Student: The target is a barstar domain-containing protein from Bacteroidaceae: MIMDDFKIDIFEQETGNSFPLFYTLNKKETCNLYNHFCDKMNIKELHVSSFELFQRKGVPLNDFNALNEEFKFMNLLSFLKVNCDFIFINWDNFQTIDKMCTQDFSNYFYDIWFPSSDDILLFSFYMDFIIMIRHDGVIYYIK

The starting binder is a nanobody: EVQLVESGGGVVQPGGSLRLSCVASRINFEYSRMAWYRQTPGNQRDWLATIRFGGIKNYADSVKGRFTVSRDNAKNTVYLQMNSLRPEDTALYYCRDLNNGYWGQGTLVTVSS

Numbering each chain sequentially, without an antibody scheme, where do they meet?

Tutor: All structures and outcomes here are computed, not measured. The binder's R33 and R52 form salt bridges with the target's helical E14 and D111. Binder F53 rests against target L67, Y110 and P115, while CDR3 reaches target F6, I10 and the loop around S117. Each trial changes the working design, the best binder so far.

Student: Is F53L, N58D and L98F together a gain or a loss? I'll write such changes as F53->L, N58->D and L98->F.

Tutor: A large predicted loss. The variant has no reliable placement on the target, so there are no new contacts to read. Originally F53 meets target L67, Y110 and P115, L98 meets target I10, and N58 grazes target E14, which an aspartate might repel.

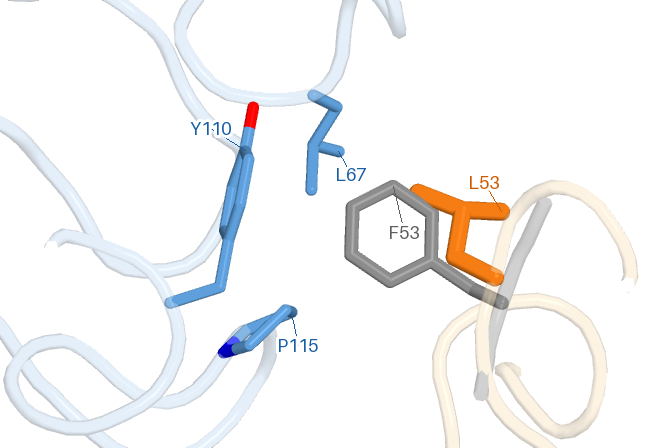
F53->L laid onto the earlier pose by target L67, Y110 and P115, with the old side chain gray, the new orange and the target blue. Dashes in these pictures mark polar contacts in a single prediction; a bond that most other predictions lack is treated as absent in the text.

Student: True or false: F53->L with G54->N would outperform the working design.

Tutor: False, it is predicted to underperform, again with an uncertain pose. G54 only brushes target E69. Leucine offers less surface than the F53 ring, but either change could be responsible.

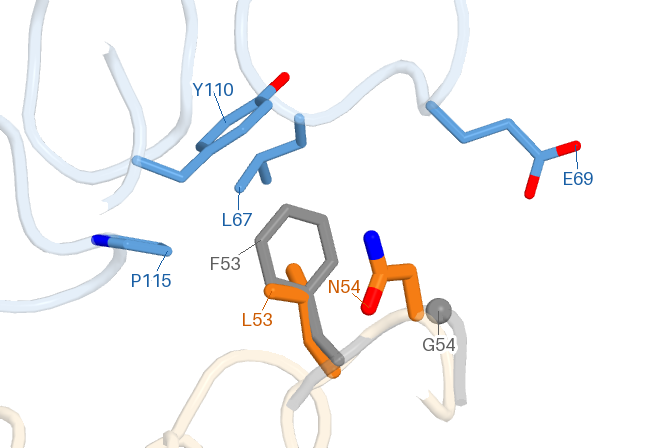
F53->L and G54->N near target L67, E69, Y110 and P115.

Student: Do R33->D, T50->A and N100->Y weaken binding?

Tutor: Yes, greatly, in the prediction, and no dependable pose emerges. Aspartate puts negative charge where R33 pairs with target E14 and D111, a plausible cause. The variant also removes the groups with which T50 and N100 hydrogen-bond to target E14 and S117, respectively.

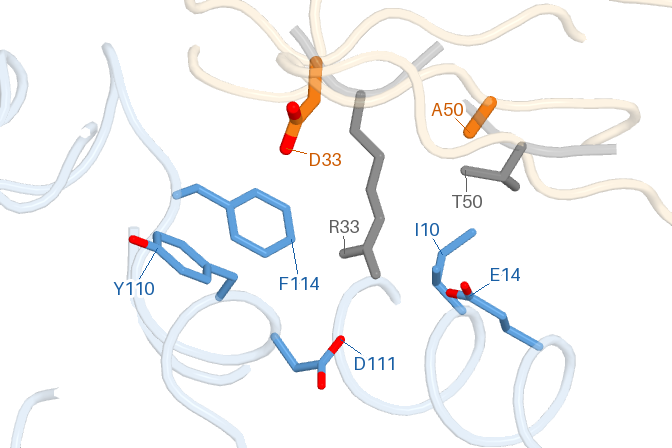
R33->D and T50->A near target E14, Y110 and D111.

Student: True or false: R52->K, F53->I and G101->Y would cost some binding.

Tutor: True, much of the predicted binding is lost, and the placement is unclear. Lysine keeps the charge of R52 but has fewer hydrogen-bond donors for target E14 and D111. Isoleucine removes the F53 ring, and tyrosine adds bulk where G101 skims target F6.

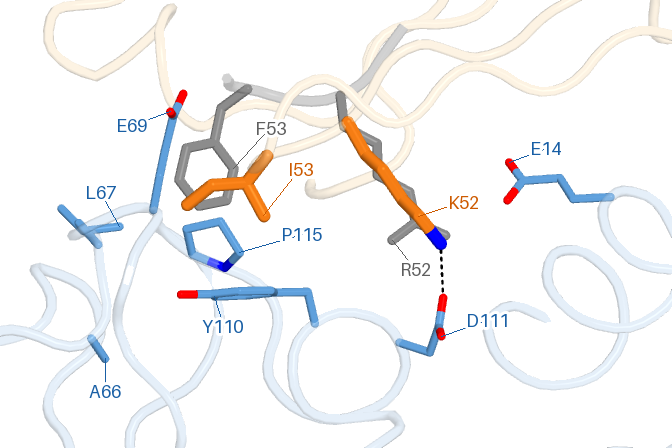
R52->K and F53->I near target E14, L67, Y110 and D111.

Student: Are Y31->E, N99->S and G101->T likely to make the binder stickier?

Tutor: No, it is predicted to be far less sticky, with no settled pose. Glutamate brings charge where Y31 touches the target's nonpolar L67, and serine may be too short for the hydrogen bond from N99 to the target's P115 backbone.

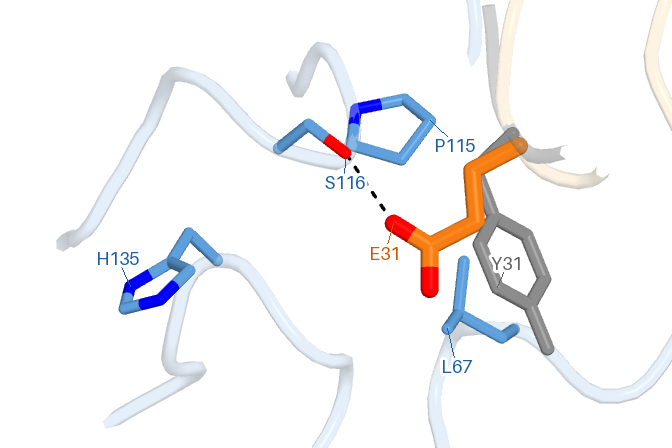
Y31->E near target L67, P115 and S116.

Student: Are N28->L, Y31->V and N99->R a gain or a loss?

Tutor: A large computed loss, also without a trustworthy pose. Leucine cannot repeat the N28 hydrogen bond to target S116, valine has less reach toward target L67, and arginine may be too long to replace N99. The starting sequence remains the working design.

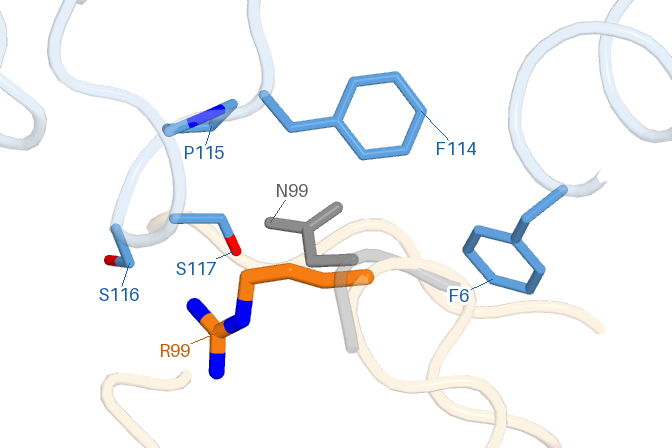
N99->R near target F114, P115, S116 and S117.

Student: True or false: G54->L with L98->Y would outperform the working design.

Tutor: True, it is predicted to, and both changes carry forward. Where glycine hardly reaches, L54 lies against target E69 and Y110. Y98 keeps target I10, adds F6 and hydrogen-bonds to Q13. Filling these spaces seems to outweigh the contacts lost by binder N28 and Y37.

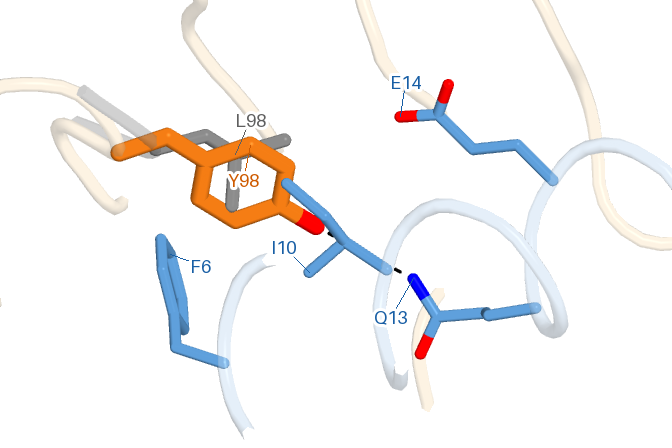
L98->Y near target F6, I10 and Q13.

Student: Do R33->K and T50->S weaken binding?

Tutor: Yes, predicted binding falls. K33 keeps the salt bridge to target E14 but loses arginine's hydrogen bond to the Y110 backbone and its contact with F114. S50 still hydrogen-bonds to target E14 but no longer packs against it, and binder R52 loses its bridge there. Keeping the charge and hydroxyl is apparently not enough.

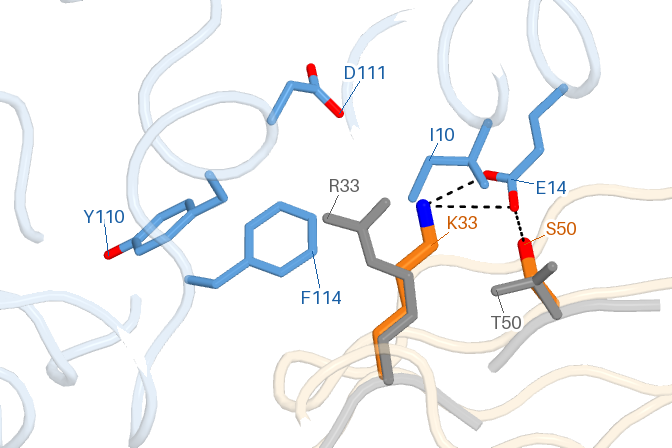
R33->K and T50->S near target E14, Y110 and F114.

Student: True or false: Y31->L, S32->N and N100->F would cost some binding.

Tutor: False, it gains predicted binding and becomes the working design. L31 keeps tyrosine's contacts with target L67 and P115 and adds S116. Positions 32 and 100 have no lasting contact beforehand; now N32 hydrogen-bonds to target S116, and F100 covers S116 and S117. All three engage one loop, so the credit can't be divided.

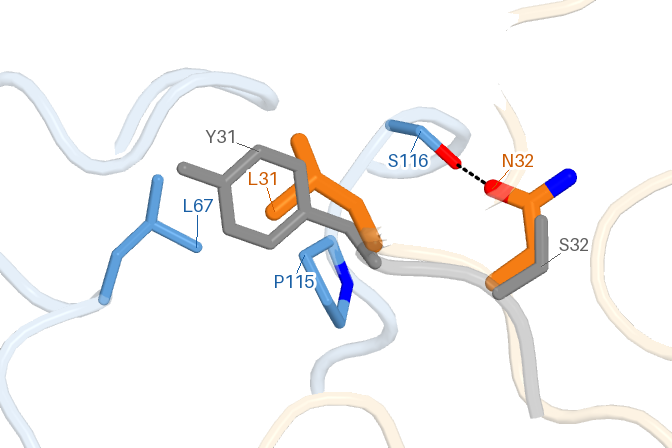
Y31->L and S32->N near target L67, P115 and S116.

Student: Are I56->V and N58->Y likely to make it stickier?

Tutor: Yes, stickier in the prediction, and both are kept. N58 touches target E14, while the broader Y58 spans E14 and T15. Position 56 makes no regular contact either way, so the ring is the likelier contributor, though it isn't tested alone.

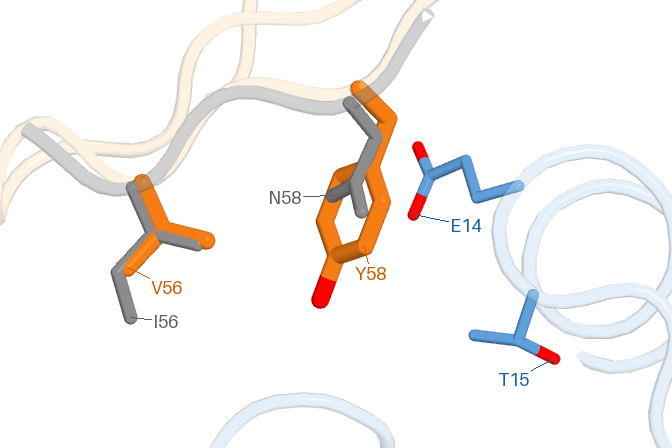
N58->Y and I56->V, with target E14 and T15.

Student: Is R33->V with F53->L a gain or a loss?

Tutor: A large predicted loss. V33 retains only target F114, giving up the E14 salt bridge, the Y110 backbone hydrogen bond and the I10 contact. L53 touches the same three target residues as phenylalanine, which points toward the missing arginine without proving it.

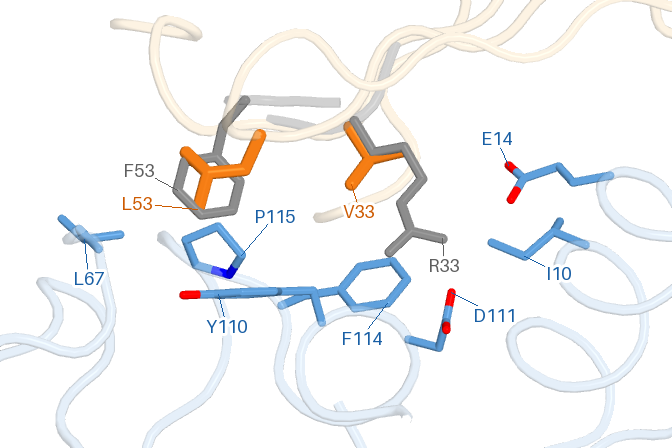
R33->V and F53->L near target E14, L67, Y110 and F114.

Student: True or false: F53->W with L54->F would outperform the working design.

Tutor: False, it is expected to underperform. W53 keeps target Y110 and P115 but loses L67, and F54 meets the same target E69 and Y110 as leucine. The larger rings find no new partners and may fit less well.

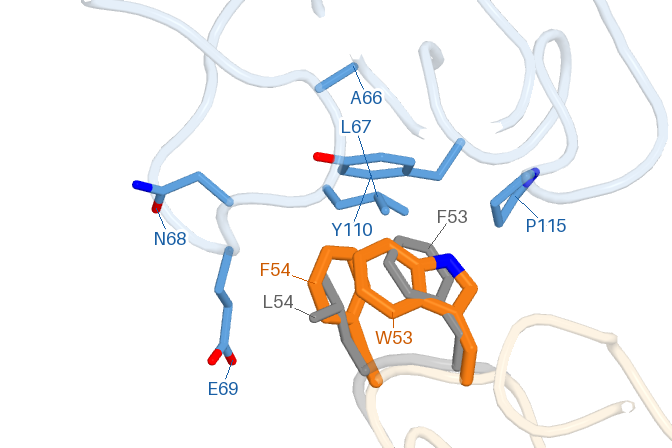
F53->W and L54->F near target L67, E69, Y110 and P115.

Student: Do N28->D, F29->V and K57->T weaken binding?

Tutor: No, they strengthen predicted binding and join the working design. None touches the target consistently, before or after. Binder N99 gains packing against target S117, but other contacts fade, including the bridge from binder R52 to target D111. The contacts don't explain this gain.

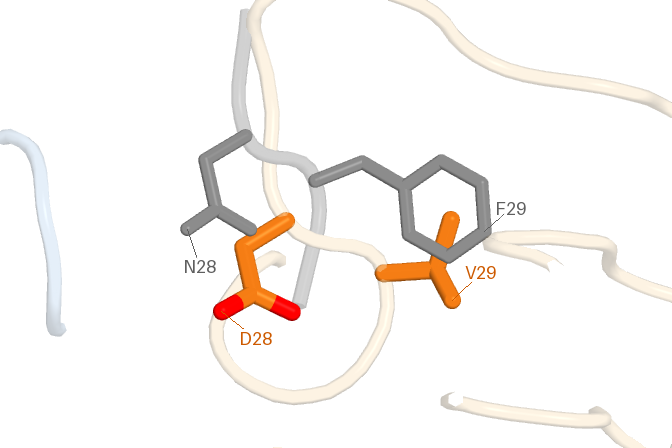
N28->D and F29->V, with no target residue close enough to draw.

Student: True or false: L31->V, Y58->L and F100->Y would cost some binding.

Tutor: True, a great deal in the prediction. V31 trades target L67 and S116 for P115, and binder L54 slips off target Y110. L58 still touches target E14, and Y100 even adds a hydrogen bond to the target's S116 backbone. The smaller side chains may cover the site less well.

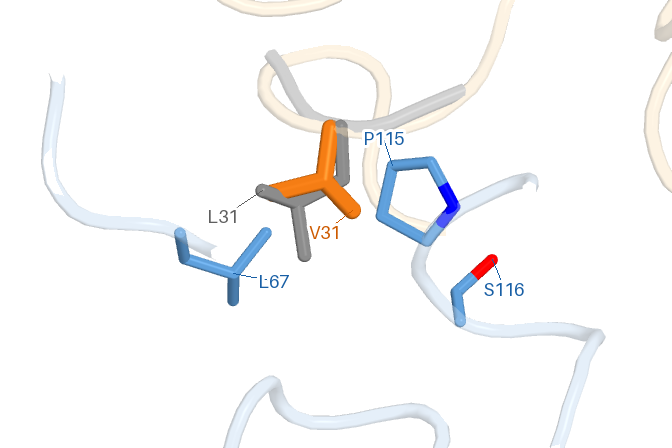
L31->V near target L67, P115 and S116.

Student: Are Y58->F and N99->L likely to make it stickier?

Tutor: No, it is computed to be far less sticky. F58 keeps target E14 and also touches T15. L99 lies against target S116 and S117 but loses asparagine's hydrogen bonds to both and to the P115 backbone. Binder N32 also loses its bond to target S116. The missing amide is the likelier cause.

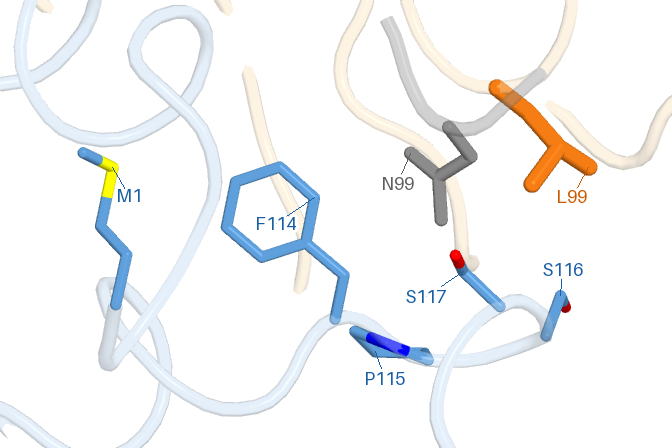
N99->L near target F114, P115, S116 and S117.

Student: Are N32->H, M34->I and F100->G a gain or a loss?

Tutor: Seemingly neither: a predicted wash, so the working design stays. H32 preserves the hydrogen bond to target S116, and position 34 has no stable contact either way. G100 gives up target S117, and binder N99 sheds some contacts. The F100 ring looks dispensable, at least in this combination.

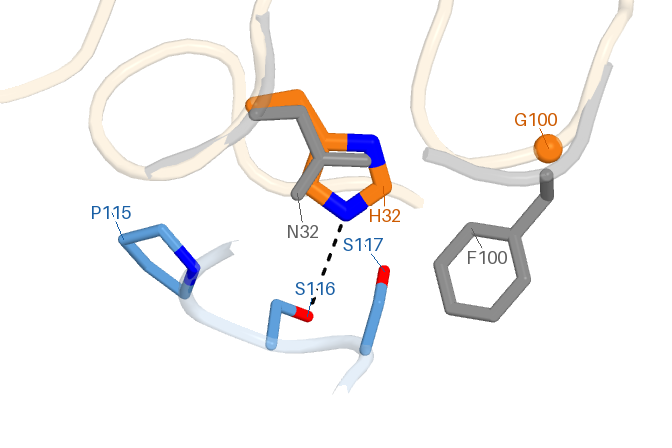
N32->H and F100->G near target P115, S116 and S117.

Student: True or false: F53->S with Y58->W would outperform the working design.

Tutor: False, it is predicted to underperform. S53 loses target L67 and only skims Y110 and P115, though binder R52 now leans on Y110. W58 touches target E14 as tyrosine does. Serine probably leaves this largely nonpolar patch poorly covered.

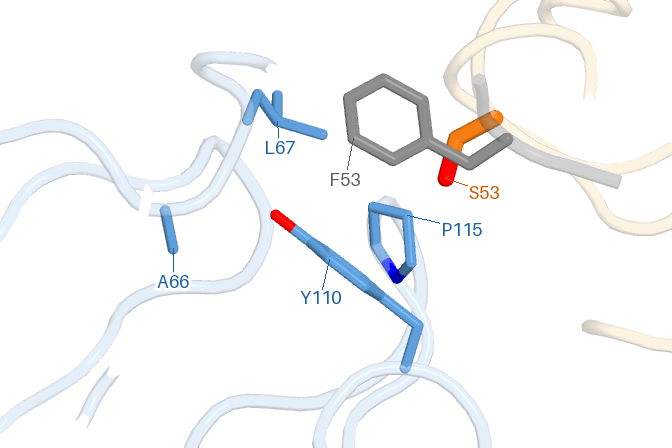
F53->S near target L67, Y110 and P115.

Student: Which design comes out best overall?

Tutor: The working design, which carries N28->D, F29->V, Y31->L, S32->N, G54->L, I56->V, K57->T, N58->Y, L98->Y and N100->F. It is predicted to bind far better than the start, with a confidently modelled interface.

Its sequence is: EVQLVESGGGVVQPGGSLRLSCVASRIDVELNRMAWYRQTPGNQRDWLATIRFLGVTYYADSVKGRFTVSRDNAKNTVYLQMNSLRPEDTALYYCRDYNFGYWGQGTLVTVSS

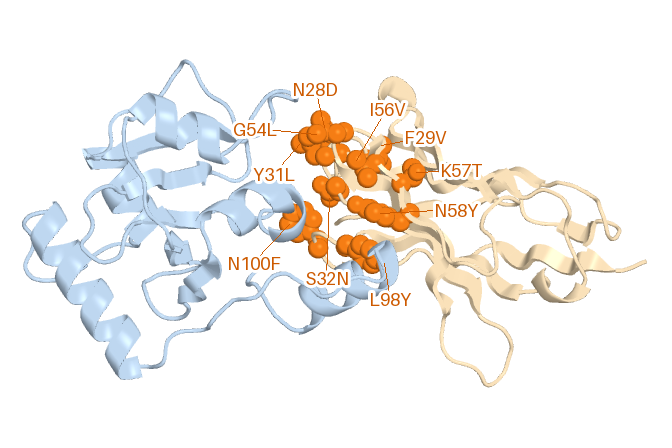
The whole final complex, with the target pale blue, the binder pale orange and the changed side chains as orange spheres.

Student: What does this target want from a binder?

Tutor: The predictions favor arginine at binder position 33, bridging target E14 and D111 while reaching the Y110 backbone and F114. Binder W47, T50 and an aromatic Y58 also surround target E14. They favor asparagine at 99, hydrogen-bonding to the target's P115 to S117 loop, helped by a hydrogen-bonding side chain at 32.

For packing, they favor phenylalanine at 53 against target L67, Y110 and P115, flanked by leucines at 31 and 54, and tyrosine at 98 against target F6 and I10. Position 100 seems more tolerant.

They disfavor replacing R33, even with lysine, removing the N99 amide, making 53 smaller or larger, and putting valine or glutamate at 31. Since every trial combines changes, each preference for a single position remains an inference.